Side-chain replacements in a nanobody directed at a DeoR-type domain

The chemical problem at this site was to recognise a surface on which acidic side chains, exposed backbone and small hydrophobic patches lay close together. A binder had to cover the nonpolar groups while supplying partners for the polar groups that it shielded from water. The target was a bacterial HTH deoR-type domain-containing protein, possibly represented here by a single domain, and the binder was a 118-residue nanobody. All structures and binding outcomes below were computed, and none was measured.

Target sequence: MDMTVWLEYFVEGLTAQLAEVRERGEQAIRRDMLVKEHMLSDRQARALAHILEHGSLTIKDFEGLCPDVNRRSLQRDLKTMVDLGLIVTEGETHQLCYRLAEGN

Starting nanobody sequence: QVQLVESGGGLVRPGGSLRLSCAASGSSVSDLAMGWYRQAPGKQRELVARILSSGRTQYADSVKGRFTISRDNAKNAVYLQMNSLKPEDTAVYYCNAVRAGRIRLEYWGQGTQVTVSS

In silico complex, binder last:
């Protein structure tokens, strides 16, 4: 077996792992900056993390993230995030979801 | 286009009080999240207080119980009542407004100096 080919394979694997670690670190920093800037509660930080990871959040998603909290409190959490200009509503009624507002 | 003009800054002794005002034009303050930030020399800008369009308020831990943010829709203005002032409250105070929506728009005033010193 050519030792050079093995070393090239090893270096490619390591490079990919380092790039993934960097990307995850950058996303975590972005999340933490938004939480601090907007003074988000723990529940709201979970909602933001979900939005950053999946692109959107529904009230059903939020209930799953915070199963011991009633829907009214969770809706109030989301309304506060909308009023802060952090997220925006999209869709109507049963298809309502929340996305990150542009400019964040 | 929203414009913000601060006033009410000045020099005050420790334990004293000041009331900052932020007059807005170009939009109703009831449609905006309005707030006050401050920046001391050599430090990063920090949020002091915010009042959301709903009327709900937020405060930095360092000012809770001493500062009160309020809104007067008729005068289209937001106020920061600052009581029990300390030397560490010395900073330039900036009015900030955010219009929520698909694109988040943010506006800043020029700032007003607050100095708490003997």
């Amino acid at each position: 077996m050519d030792m050079t080919v093995w070393l090239e394979y090893f270096v490619e694997g390591l490079t990919a792992q380092l790039a993934e670690v960097r990307e995850r670190g950058e996303q975590a920093i972005r999340r933490d900056m938004l939480v601090k800037e907007h003074m988000l509660s723990d529940r709201q930080a979970r909602a933001l993390a979900h939005i950053l990871e999946h692109g959107s959040l529904t009230i059903k998603d939020f209930e799953g993230l915070c199963p011991d909290v009633n829907r009214r409190s969770l809706q109030r959490d989301l309304k506060t995030m909308v009023d802060l200009g952090l997220i925006v509503t999209e869709g109507e009624t049963h298809q309502l979801c929340y996305r990150l507002a542009e400019g964040n | 286009q929203v414009q913000l003009v601060e006033s009410g800054g000045g020099l005050v002794r420790p334990g004293g009080s000041l009331r900052l005002s932020c007059a807005a034009s170009g939009s109703s303050v009831s449609d905006l999240a309005m707030g006050w930030y401050r920046q001391a020399p050599g430090k990063q800008r920090e949020l002091v207080a915010r009042i959301l369009s709903s009327g709900r308020t937020q405060y930095a831990d360092s000012v809770k119980g001493r500062f009160t943010i309020s809104r007067d829709n008729a005068k289209n203005a937001v106020y920061l009542q600052m009581n029990s002032l300390k030397p560490e409250d010395t900073a330039v105070y900036y009015c900030n407004a955010v219009r929520a929506g698909r694109i988040r728009l943010e506006y800043w005033g020029q700032g007003t100096q607050v100095t708490v010193s003997s």

Residues were numbered sequentially along each chain, without an antibody numbering scheme. Target residues are always identified as such, and all others belong to the nanobody. In the starting model, framework residue L47 lay against target M39, CDR2 met the helical target residues E37, T80, D83 and L84, and CDR3 ran alongside target G85 and E102. Each mutant was made from, and compared with, the best design available at that point, termed the parent.

1. The first replacement, R56->A, removed a CDR2 arginine that hydrogen-bonded to target T80. Computed binding went up, and the mutant became the parent. The alanine made no steady contact with the target, so the contacts alone did not explain the gain. Possibly a long, positively charged side chain, close to target R76, had cost more than its hydrogen bond returned.

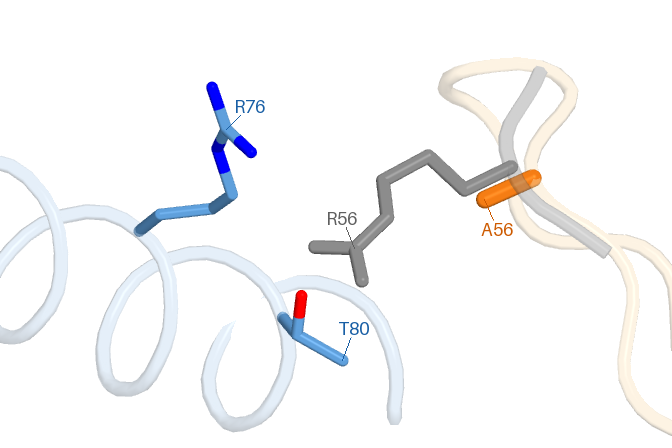
R56->A beside target R76 and T80, with the old side chain in gray, the new one in orange and target residues in blue. Throughout, dashed lines are the polar contacts of just the one model drawn; the description keeps to bonds found in a majority of the models.

2. R104->K + E106->R altered two CDR3 positions. R104 had hydrogen-bonded to target H38 and the backbone of target G85, packed against that glycine, and paired backbone to backbone with target E102. E106 had sat near the like charge of target E37. The combination was predicted to be advantageous and was carried forward. K104 lost the hydrogen bond to target G85 but kept the other contacts, adding a salt bridge to target E37 and a hydrogen bond to target N104. R106 also formed a salt bridge with target E37 and bonded to the backbone of target G103. Exchanging repulsion for attraction probably helped, although the two contributions could not be separated.

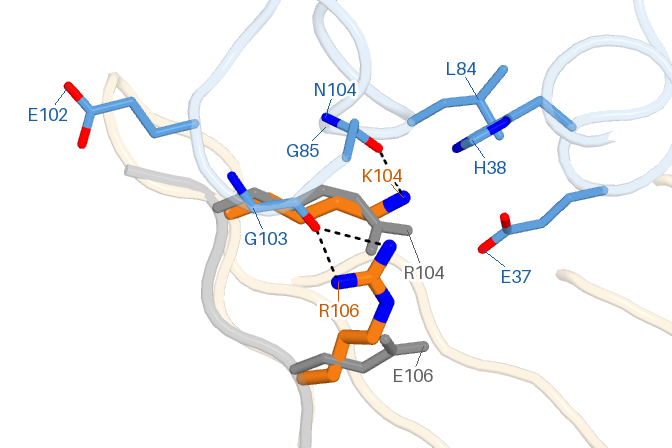
R104->K + E106->R among target E37, H38, G85, E102, G103 and N104.

3. In A56->E + Y59->F + I103->V, the outgoing alanine had no steady contact, the CDR2 tyrosine grazed target M39, and the CDR3 isoleucine packed against target E102. Computed binding rose, making this mutant the new parent. E56 both hydrogen-bonded to and packed against target T80, while F59 and V103 kept the contacts of their predecessors. Glutamate may have helped by engaging the threonine without bringing back a positive charge, but this mutant did not isolate its effect.

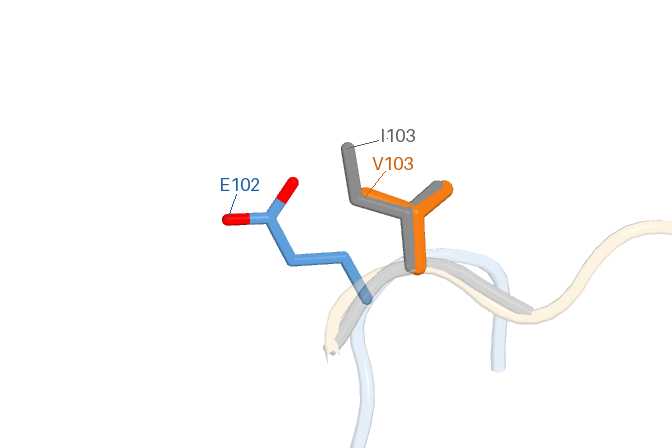
I103->V next to target E102.

4. Q58->L replaced a CDR2 glutamine that hydrogen-bonded to the backbone of target H38 and packed against target M39. The change was predicted to be severely damaging, and the parent was retained. Leucine packed against target L84 instead. R50 lost both its own packing on that residue and its hydrogen bond to the backbone of target E37, and E56 no longer packed against target T80. Leucine has no polar group to offer a backbone, and it appeared also to have disturbed its neighbours by competing for the hydrophobic patch.

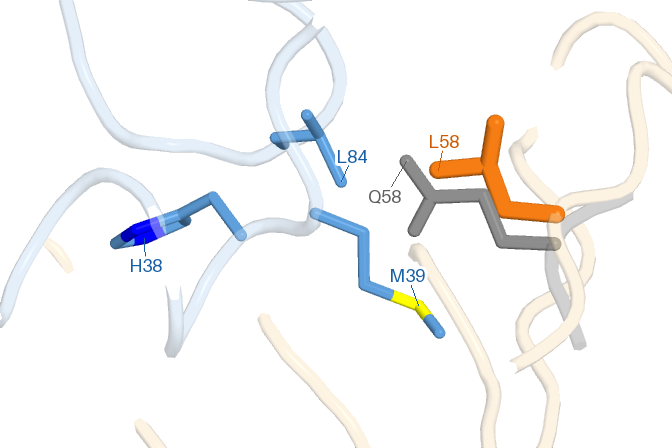
Q58->L with target H38, M39 and L84.

5. F59->Y restored the starting tyrosine at a position where phenylalanine only brushed target M39. This was predicted to be tolerated, with essentially no change in binding, and the parent kept F59. Tyrosine made the same marginal contact, although the packing of E56 on target T80 was lost. The hydroxyl seemed to matter little at this edge of the interface, suggesting that the gain in mutant 3 came from its other replacements.

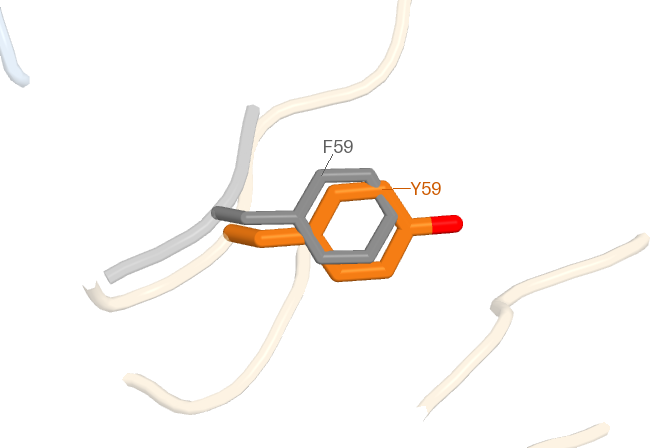
F59->Y, with no target residue close enough to be drawn.

6. L52->F + A100->S changed a CDR2 leucine that packed against target D83 and L84, together with a CDR3 alanine in slight contact with target V82, D83 and G85. Computed binding fell sharply, and neither replacement was kept. The mutant could not be placed on the target with confidence, so no new contacts could be assigned. Either the larger ring or the added hydroxyl might have fitted poorly around target D83.

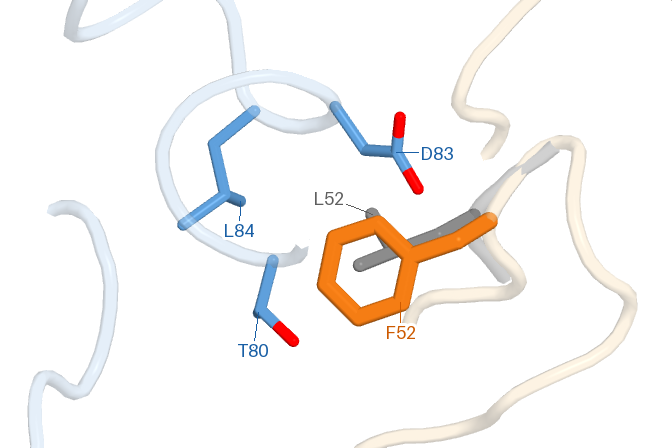
L52->F facing target T80, D83 and L84.

7. The next mutant combined A33->R + A100->Y + K104->R. A33, in CDR1, lay just within reach of target D83, and A100 skimmed target V82, D83 and G85. K104 held the salt bridge to target E37, along with contacts to target H38, G85, E102 and N104. The set was predicted to be highly damaging and was discarded. No reliable binding mode emerged. Crowding by two large side chains in place of alanines was a plausible cause, more so than arginine at 104, which earlier designs had accommodated.

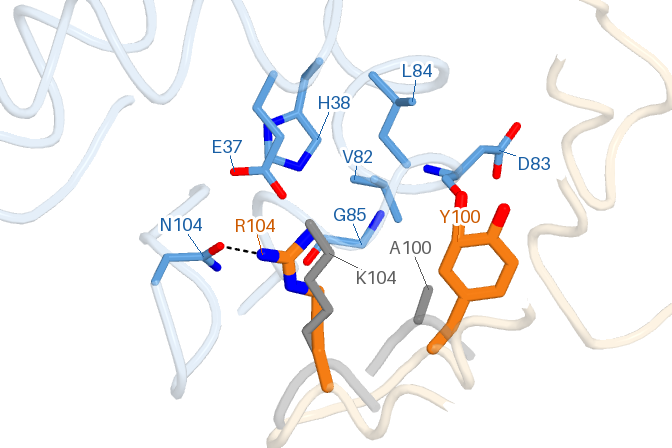
K104->R and A100->Y near target E37, H38, V82, D83, G85 and N104.

8. R102->Y + V103->T + K104->R rewrote three consecutive CDR3 residues, all of which touched target E102. R102 made a salt bridge and backbone hydrogen bonding with it, V103 packed against it, and K104 paired with its backbone while also reaching target E37. Computed binding went down steeply, so the parent stood. The position of the nanobody became uncertain. Loss of the R102 charge and a more polar residue at 103 could each have loosened this segment, but their effects were confounded.

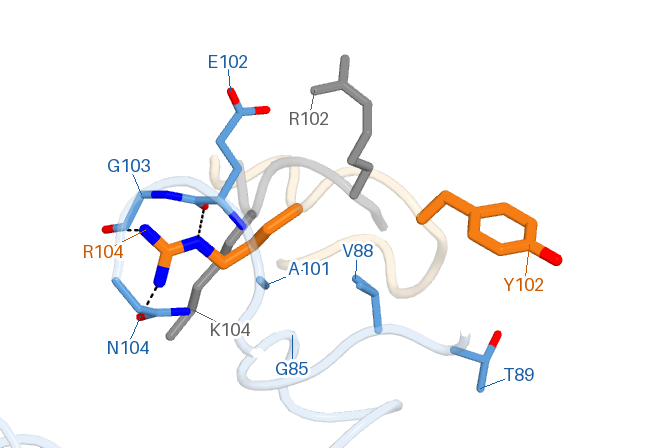
K104->R and R102->Y near target G85, V88, A101, E102, G103 and N104.

9. R50->T + F59->L + V103->N involved both CDR2 and CDR3. R50 had hydrogen-bonded to the backbone of target E37 and packed against target L84, F59 had grazed target M39, and V103 had rested on target E102. A large loss of binding was predicted, and the mutant was set aside. Its model gave no dependable contacts. Threonine was probably too short to do both jobs of the arginine, though the other replacements could have been responsible as well.

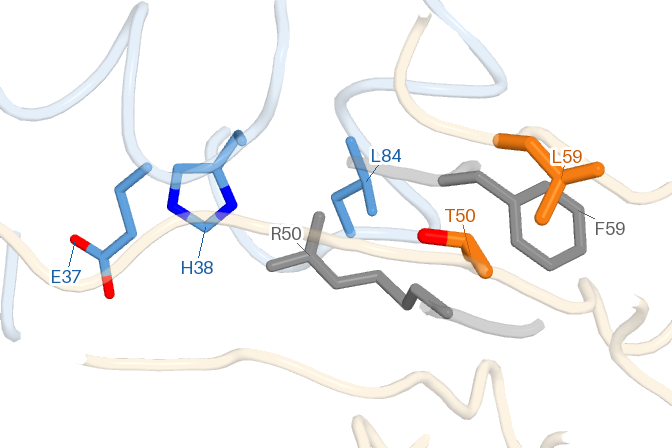
R50->T and F59->L with target E37, H38 and L84.

10. R102->K + K104->H exchanged the residues that formed salt bridges with target E102 and E37, respectively, and that both paired with the backbone of target E102. These replacements were predicted to be strongly damaging and were not adopted. No convincing complex was obtained. Histidine is shorter than lysine and mostly uncharged at neutral pH, while lysine lacks the broad guanidinium group of arginine, so either salt bridge might have suffered.

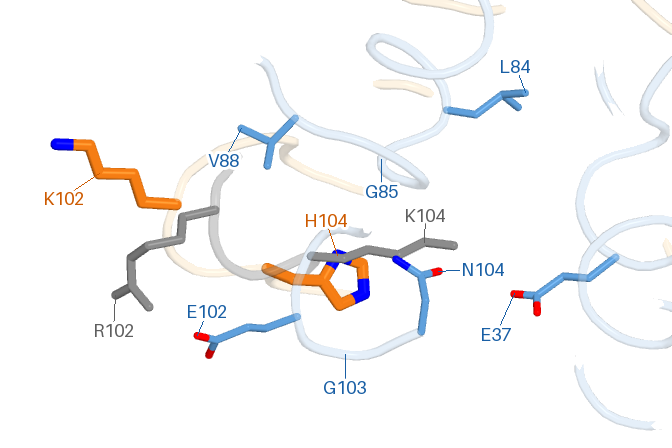
K104->H and R102->K, laid onto the parent's pose, near target E37, G85, E102, G103 and N104.

11. L52->F was then made alone, again changing the leucine that lay against target D83 and L84. Computed binding dropped heavily, and leucine was retained. The model again failed to settle on a trustworthy arrangement. This replacement was therefore sufficient to account for the outcome of mutant 6, leaving the effect of A100->S unknown. A rigid aromatic ring probably could not fit where the smaller, branched leucine met the helix.

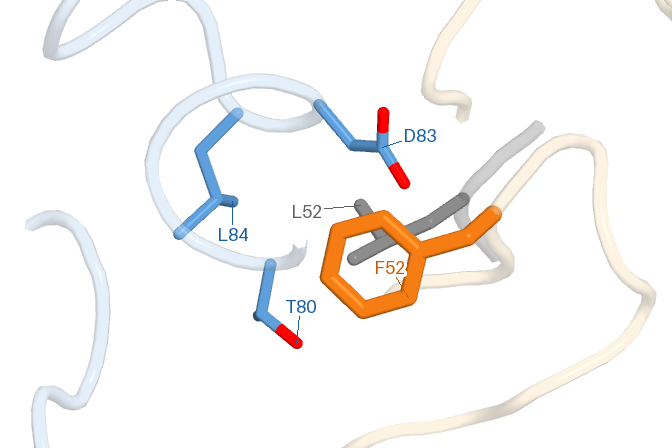
The single replacement L52->F beside target T80, D83 and L84.

12. G101->K + R106->Y replaced a CDR3 glycine that lightly touched target V88 and A101, and the arginine that bound target E37 and the backbone of target G103. The pair was predicted to be very damaging, leaving the parent unchanged. How the mutant would sit on the target was unresolved. Tyrosine could not preserve the salt bridge, and lysine may have restricted a loop that relied on the flexibility of glycine.

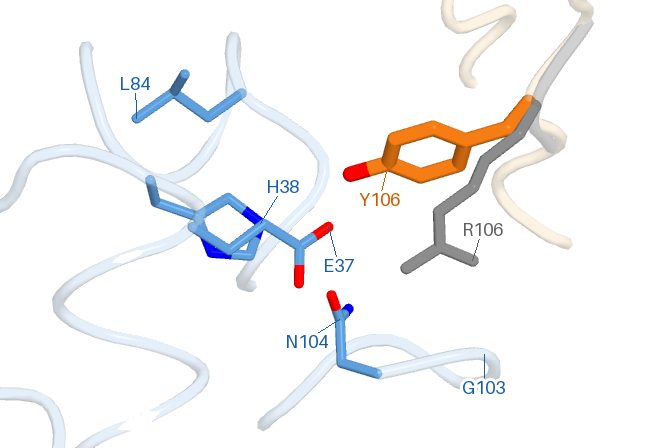
R106->Y, laid onto the parent's pose, near target E37, H38, G103 and N104.

13. S53->Y + F59->S altered two CDR2 residues with only glancing contacts, to target D83 and M39, respectively. Computed binding went down by a wide margin, and the mutant was rejected. It had no well-defined placement, and the slight original contacts did not explain so large a loss. Tyrosine may have crowded the target helix, or removal of the ring at 59 may have weakened the nanobody's own packing.

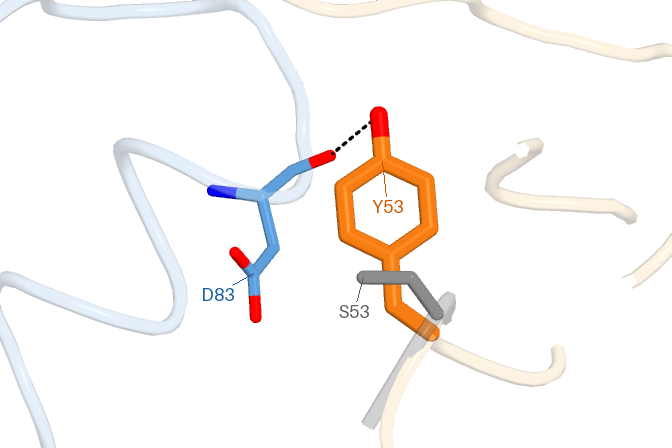
S53->Y next to target D83.

14. R102->Y, on its own, changed the arginine joined to target E102 through both a salt bridge and the backbone. The predicted effect was severely damaging, so arginine stayed. No credible docked structure resulted, and this replacement alone could have explained mutant 8. Because tyrosine can in principle make the same backbone hydrogen bonds, the loss pointed to the charge or shape of the side chain.

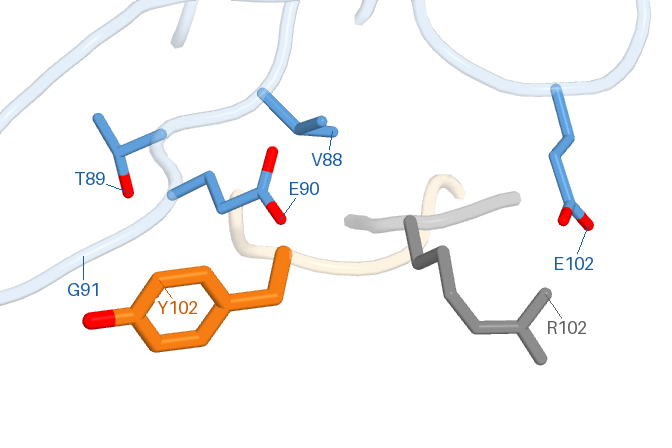
R102->Y near target V88, T89, E90, G91 and E102.

15. R50->L + R102->W + R106->K replaced three arginines. R50 had contacted target L84 and the backbone of target E37, R102 had engaged target E102, and R106 had linked target E37 and G103. Computed binding declined greatly, and none of the changes was carried forward. The interface could not be modelled reliably. Leucine and tryptophan removed two positive charges from a face that met acidic residues, a likely penalty that left the milder change at 106 impossible to judge.

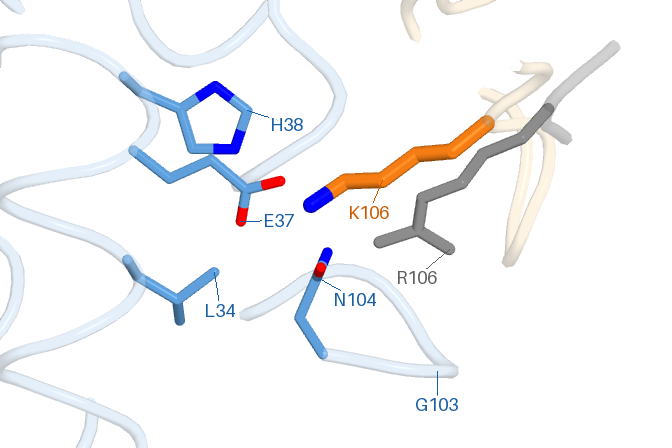
R106->K near target L34, E37, H38, G103 and N104.

16. E56->T + Q58->W changed the glutamate that bonded to and packed against target T80, and the glutamine that met target M39 and the backbone of target H38. This combination was predicted to be highly damaging and was not retained. The mutant lacked a dependable orientation on the target. Since position 56 had accommodated even alanine, whereas Q58->L had been costly, the bulky tryptophan was the likelier cause, although it was not tested alone.

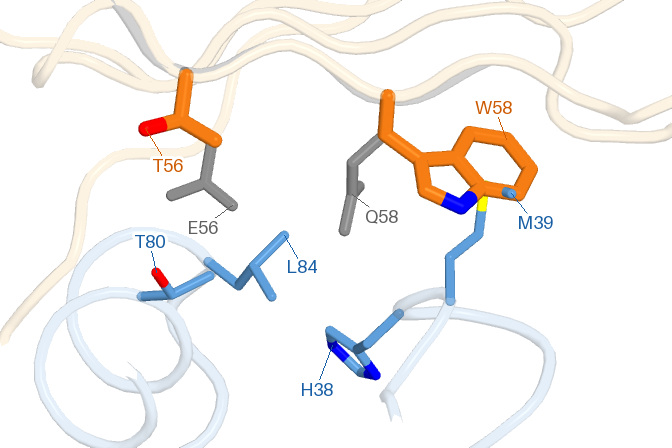
Q58->W and E56->T, laid onto the parent's pose, with target H38, M39, T80 and L84.

The best design overall was mutant 3, which differed from the starting nanobody by R56->E + Y59->F + I103->V + R104->K + E106->R. Its computed binding was far above that of the start, and its interface was predicted with confidence.

Final nanobody sequence: QVQLVESGGGLVRPGGSLRLSCAASGSSVSDLAMGWYRQAPGKQRELVARILSSGETQFADSVKGRFTISRDNAKNAVYLQMNSLKPEDTAVYYCNAVRAGRVKLRYWGQGTQVTVSS

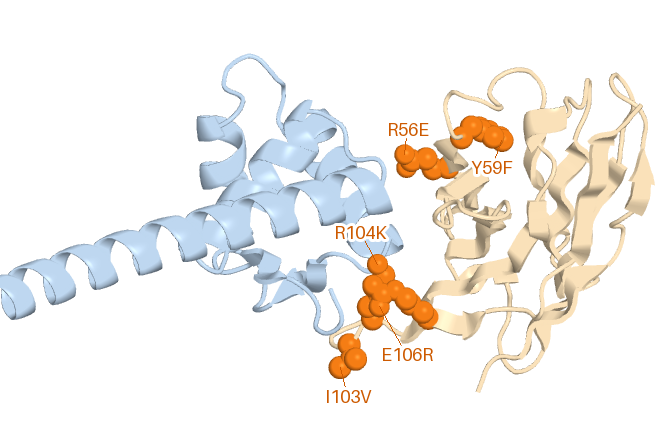
The whole final complex, with the target in pale blue, the nanobody in pale orange and the side chains that differ from the start as orange spheres.

Taken together, the predictions favored a positively charged CDR3 against the acidic side of this site. R102 met target E102, and K104 and R106 converged on target E37, while backbone pairing and the small nonpolar V103 held the loop along target E102. On the framework and CDR2 side, they favored aliphatic packing by L47 on target M39 and by L52 on target D83 and L84, supported by the long polar side chains of R50 and Q58, which reached the backbone of target E37 and H38. Opposite target T80, alanine was preferred to arginine and the best design carried glutamate, while position 59 accepted phenylalanine or tyrosine.

The clearest choices to avoid, each computed to be damaging on its own, were phenylalanine at 52, leucine at 58 and tyrosine at 102. Evidence from combined replacements argued less firmly against an acidic residue near target E37, loss of R50, and large side chains at the small positions 33, 53, 100 and 101. The modelled site thus favored compact hydrophobic contacts, polar partners for its exposed backbone and positive charges opposite its glutamates.